# A nanobody against an archaeal CoA binding domain protein

Target, a CoA binding domain protein from Archaea: MNIAIIGASIDRERMSNKAVRAYLSKGYTVFPVNPNYEKVEGLKTYKALSDIKEKIDIISVYVNPDIGIKIANEIISKKPVKVYLNPGSERDDIVKKLENNHINVLQTCSIRAIGIDPDKM

Starting nanobody, numbered sequentially along its chain: QVQLQESGGGLVQAGGSLRLSCKASGISVEDNVMTWYRQAPGKERELVALIFIDGNTYTVDSVKGRFTISRDNVQNTVYLEMNNLKPEDTAVYYCNAFDLRTYRDYWGQGTQVTVSS

In silico complex, binder last:
């Protein structure tokens, strides 16, 4: 399973970094997306979602909603099975845009969704 | 460097129309996600409409059918056509450009739109 983590951080106290580590621990192939970094947790990090050539099954969003709405078409183009809008990234316009394009949207913590307590990462 | 210059604001009676313009320099409007925001006094800045790189648009429900975003790639300009204006549309309107490669925002200075009843 391939997961893209949008807004992945090098700061290990950030939830977006914990998500990279949590999904790696569960055997996912992780694609960090953040234009500010070359690598996150030793992984090649992509400047934009559209730079990832591989099929992406899951997208987990950690960017603020003003960024989220602007990248919505890139999310849709990847045709993921589901999108997590983590706390702080949720907004009704984003949900509506994605759902109107047949994307399964979950407004929840993507780390807890795979049975991991983010406080223990 | 990058500059966004809004124009076309002003005072208009309810039911009237305005066309806002946002002239860009230092970037191309066709290479950025271009957005109109507005901010009424004492309120948070809110998204009104945007145009994606592929030309598809999104408009919030409160102005859908009344406001239309468009761009002219030759003039490097983004427009907001505002019809059937209401007093609640009174705000400073801001042009924004978003670079998908850097996640950097560029903002204009804003133009005042005032709708009298």
């Amino acid at each position: 399973m391939n997961i893209a983590i949008i807004g992945a951080s090098i700061d290990r106290e950030r939830m977006s970094n914990k998500a990279v580590r949590a999904y790696l621990s569960k055997g996912y192939t992780v694609f960090p997306v953040n234009p500010n970094y070359e690598k996150v947790e030793g992984l090649k990090t992509y400047k934009a979602l559209s730079d990832i050539k591989e099929k992406i099954d899951i997208i987990s969003v950690y960017v603020n909603p003003d960024i989220g709405i602007k990248i919505a078409n890139e999310i849709i183009s990847k045709k993921p099975v589901k999108v997590y809008l983590n706390p702080g990234s949720e907004r009704d316009d984003i949900v509506k845009k994605l759902e109107n394009n047949h994307i399964n949207v979950l407004q929840t913590c993507s780390i807890r969704a795979i049975g991991i307590d983010p406080d223990k990462m | 460097q990058v500059q966004l210059q809004e124009s076309g604001g002003g005072l208009v009676q309810a039911g009237g129309s305005l066309r806002l313009s946002c002239k860009a320099s230092g970037i191309s409007v066709e290479d950025n996600v271009m957005t109109w925001y507005r901010q009424a006094p004492g309120k948070e800045r809110e998204l009104v409409a945007l145009i994606f790189i592929d030309g598809n648009t999104y408009t919030v429900d409160s102005v859908k059918g009344r406001f239309t975003i468009s761009r002219d790639n030759v003039q490097n300009t983004v427009y907001l056509e505002m019809n059937n204006l209401k007093p609640e549309d009174t705000a400073v309107y801001y042009c924004n450009a978003f670079d998908l490669r850097t996640y950097r925002d560029y903002w204009g200075q804003g133009t005042q739109v005032t709708v009298s009843s």

All structures and changes in binding here come from computation, not from measurement.

## The binder surface around target I69 and K70

The first variant carries V33Q in CDR1 of the binder, where valine rests against target K70. It scores far below the starting design, which remains the incumbent, or best design so far. No reliable model of the complex emerges, so we can only infer that a longer, polar side chain fits poorly here.

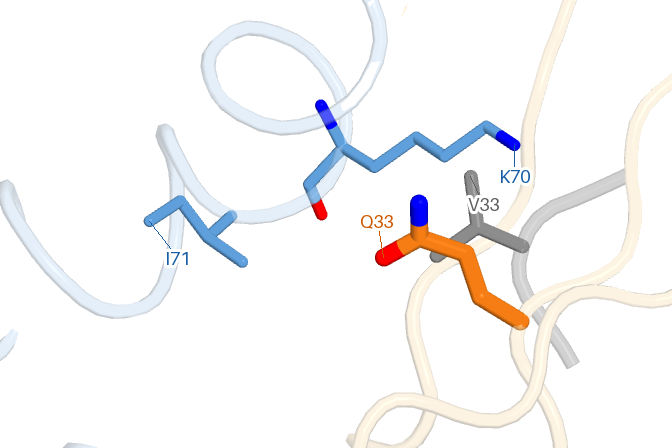
Binder swap V33Q beside target K70 and I71, with the old side chain gray, the new one orange and target residues blue. Dashes in these pictures mark polar contacts in a single prediction; the discussion ignores those that don't recur across predictions.

F98Y adds a hydroxyl to a CDR3 ring that lies against target I67 and K70. Predicted affinity decreases sharply. The binder cannot be placed with confidence; perhaps the hydroxyl finds neither room nor a partner.

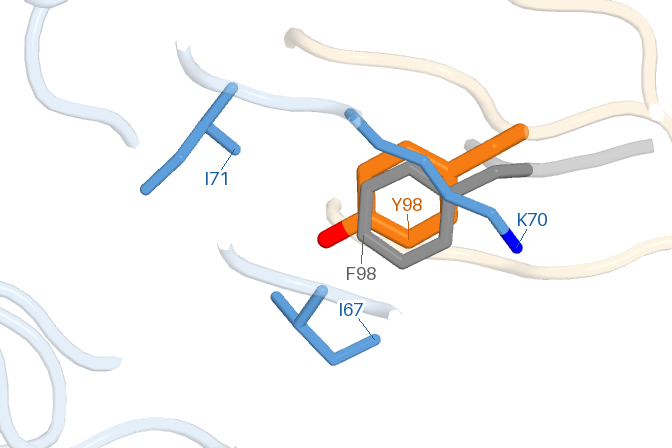
F98Y with target I67, K70 and I71.

In CDR2, L50D replaces a leucine that only grazes target I69. The variant is far inferior by the score. Its binding geometry is uncertain, but burying a charge beside a hydrophobic side chain would plausibly be costly.

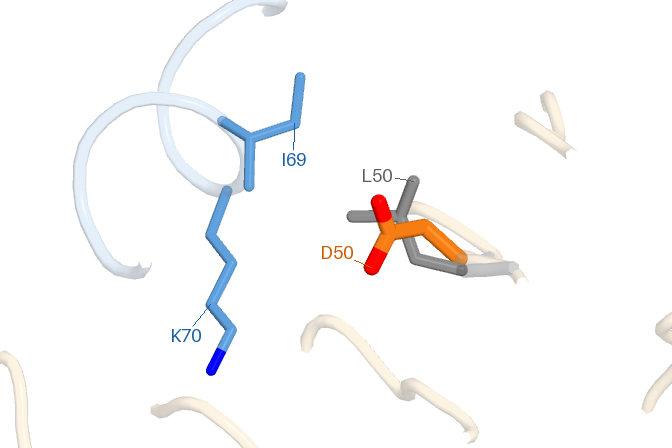
L50D near target I69 and K70.

## Where CDR2 and CDR3 meet the target

R101W removes a CDR3 arginine that forms a salt bridge with target D51. The variant scores level with the incumbent and is not kept. Tryptophan touches target A48 and hydrogen-bonds to D51, which may make up for the lost charge pair.

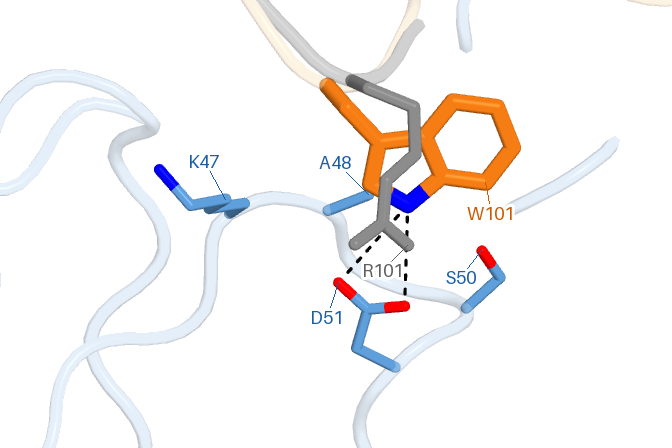
R101W with target K47, A48, S50 and D51.

The CDR2 ring of F52 lies across target K70, N73 and K97, and F52I exchanges it for a branched aliphatic group. This is a much poorer predicted binder. There is no dependable model to inspect, though isoleucine probably cannot cover the same surface.

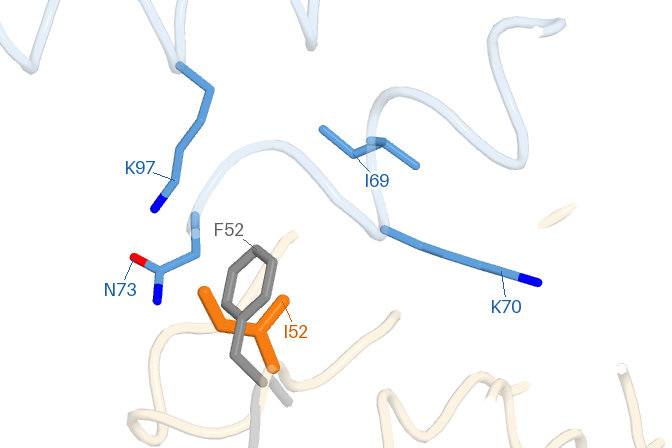
F52I facing target I69, K70, N73 and K97.

Y103I changes the CDR3 tyrosine that contacts target P35, I67 and I71. It scores far below the incumbent. With the complex unresolved, a reasonable guess is that the shorter side chain leaves this hydrophobic patch poorly filled.

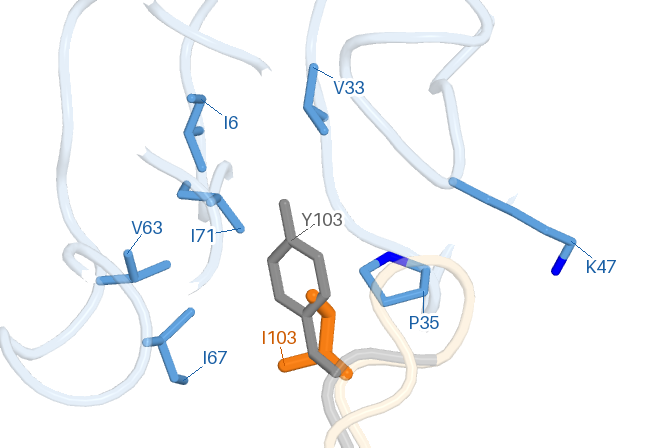
Y103I among target residues including P35, I67 and I71.

F52Y puts a hydroxyl on the ring that spans target K70, N73 and K97. Predicted affinity increases greatly, and this variant becomes the incumbent. Tyrosine keeps those contacts and adds a hydrogen bond to the backbone of target I69. The likely advantage is a polar anchor gained without sacrificing aromatic packing.

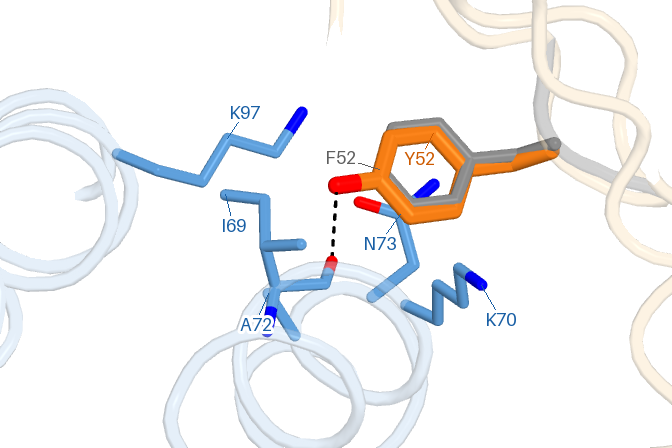
F52Y with target I69, K70, A72, N73 and K97.

With Y52 carried forward, Y103Q substitutes an amide for the ring touching target P35, I67 and I71. The variant is inferior by the score. Glutamine retains only the P35 contact, suggesting that it covers too little of the nonpolar surface.

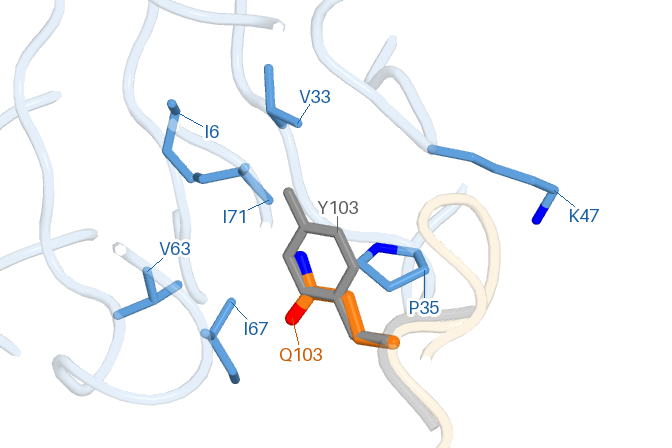
Y103Q near target P35, V63, I67 and I71.

Y58R places a positive charge in CDR2, where tyrosine leans on target D93. Predicted affinity decreases. Arginine settles against target I69 and forms no salt bridge with D93. Elsewhere, binder Y37 and F98 gain contacts, while binder D54 loses a hydrogen bond to target N73 and binder Y103 leaves target I67. Losing the D93 contact may contribute, but these shifts obscure the cause.

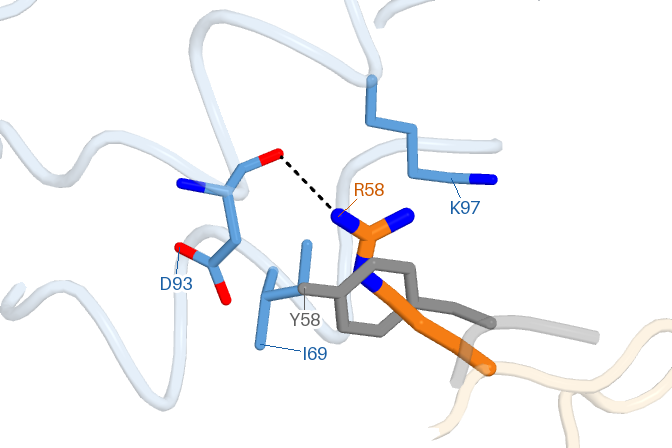
Y58R with target I69, D93 and K97.

Y103W enlarges the ring that sits against target P35, I67 and I71. The result is a better predicted binder and the new incumbent, carrying both Y52 and W103. Tryptophan keeps P35 and trades I67 and I71 for target I6, G7, V33, N34 and V63. Its broad indole seems to fill this largely nonpolar region more fully, outweighing the loss of the hydrogen bond from binder D54 to target N73.

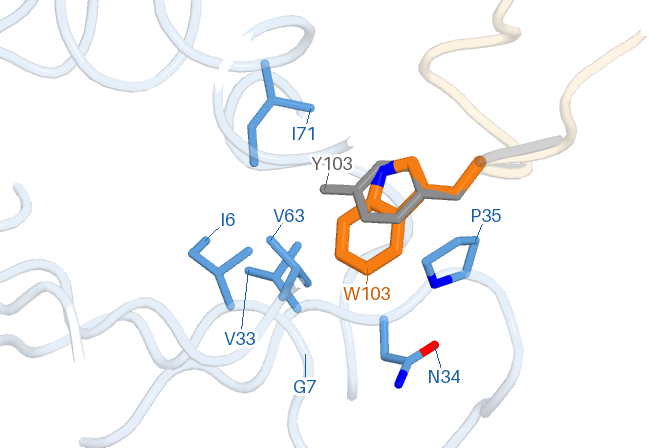
Y103W amid target I6, G7, V33, N34, P35, V63 and I71.

Y58H puts a smaller ring in place of the tyrosine next to target D93. Predicted affinity is essentially unchanged, so Y58 stays. Histidine touches target I69 and D93 and hydrogen-bonds to the latter. Taken with the arginine result, this suggests that either ring will serve if it stays in contact with D93.

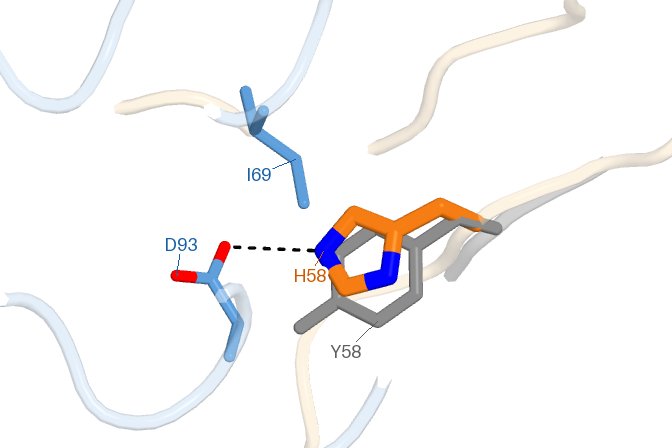
Y58H beside target I69 and D93.

D99N neutralizes a CDR3 residue that has no consistent contact with the target. It scores about even with the incumbent and is set aside. Asparagine makes no lasting contact either, so the charge here appears to matter little.

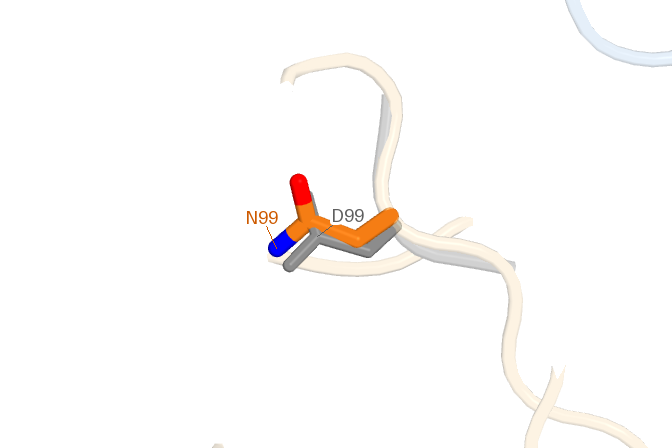
D99N, with no target residue near enough to be drawn.

## Along the target helix bearing K70 and the patch beside it

V33Q is now tried in the design containing Y52 and W103, where valine still touches target K70. The variant is far inferior by the score. Glutamine hydrogen-bonds to the K70 backbone, and binder Y37, L50 and Y58 also gain contacts. These additions do not explain the result, although the cost of confining a flexible, polar side chain might.

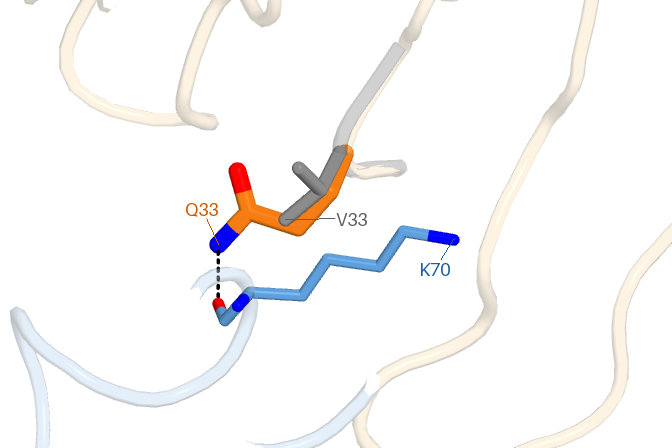
V33Q next to target K70.

L50I moves the branch point of the leucine that contacts target I69. Predicted affinity holds roughly steady, and L50 is retained. Isoleucine meets I69 too, and binder D54 regains its hydrogen bond to target N73. Compared with aspartate, this suggests that nonpolar character matters more here than exact shape.

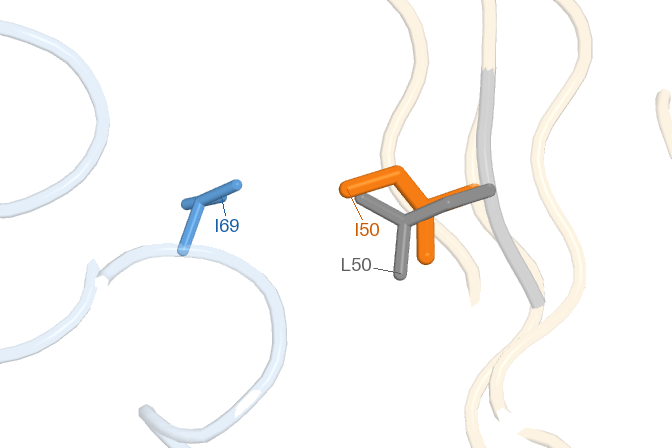
L50I alongside target I69.

L100F brings a ring to the CDR3 position where leucine rests on target I71. It scores below the incumbent. Phenylalanine leaves I71 for target A48 and E74, while binder F98 picks up I71 and binder D54 bonds to target N73. The rigid ring probably cannot sit where leucine does, and the new contacts seem not to compensate.

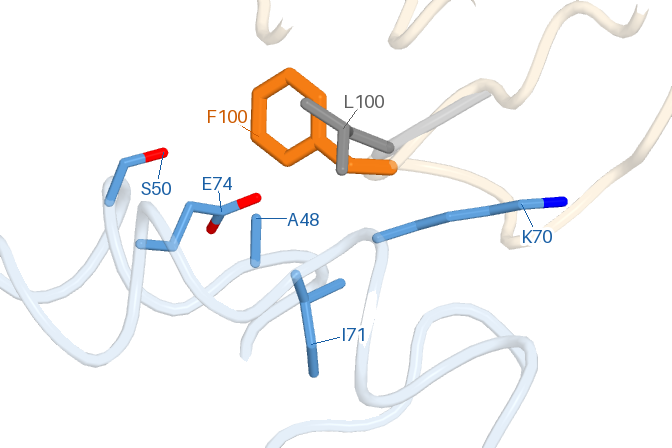
L100F with target A48, S50, K70, I71 and E74.

W103L substitutes leucine for the indole that reaches target I6, G7, V33, N34, P35 and V63. Predicted affinity decreases steeply. Leucine touches only P35, and new contacts from binder D54 and Y58 do not offset the loss. Together with the isoleucine and glutamine swaps, this implies that the site calls for a broad ring, and that hydrophobicity alone is insufficient.

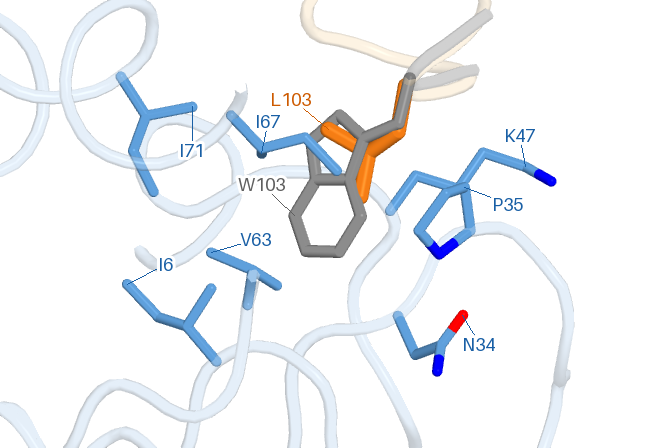
W103L among target residues including I6, N34, P35 and V63.

## The interface as a whole

The best design carries F52Y/Y103W. It scores far above the starting nanobody, and its interface is predicted with confidence.

Final sequence: QVQLQESGGGLVQAGGSLRLSCKASGISVEDNVMTWYRQAPGKERELVALIYIDGNTYTVDSVKGRFTISRDNVQNTVYLEMNNLKPEDTAVYYCNAFDLRTWRDYWGQGTQVTVSS

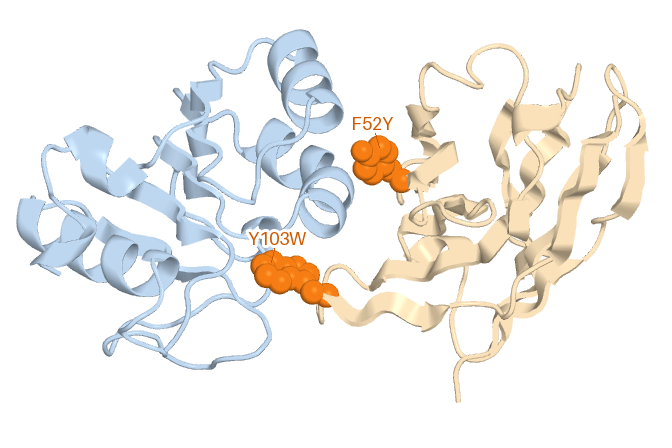
The final complex, with the target pale blue, the binder pale orange and the side chains changed by F52Y/Y103W as orange spheres.

The predictions favor a binder that surrounds target K70. Lysine offers a nonpolar stem and a charged tip, and the binder has chemistry for both: V33, Y52 and F98 lie against it, framework Y37 and CDR3 N96 supply hydrogen bonds, and D105 forms a salt bridge. Further salt bridges join binder D61 to target K96 and binder R101 to target D51. Of these polar and charged binder residues, only R101 is swapped, so the roles of the others rest on the modelled structure alone.

The predicted gains come from aromatic positions. Binder position 52 favors tyrosine, whose ring covers the helix while its hydroxyl can reach the backbone of target I69. Position 103 favors tryptophan, broad enough to span the patch around target I6, P35 and V63. In support, the predictions favor valine at binder position 33, phenylalanine at 98, leucine at 100, and leucine or isoleucine at 50. They also tolerate histidine at 58, asparagine at 99 and tryptophan at 101.

They disfavor giving up the ring at 52 or 103, as well as glutamine at 33, aspartate at 50, arginine at 58, tyrosine at 98 and phenylalanine at 100. The same added hydroxyl raises predicted affinity at 52 and lowers it at 98, so each side chain has to be chosen for its own surroundings.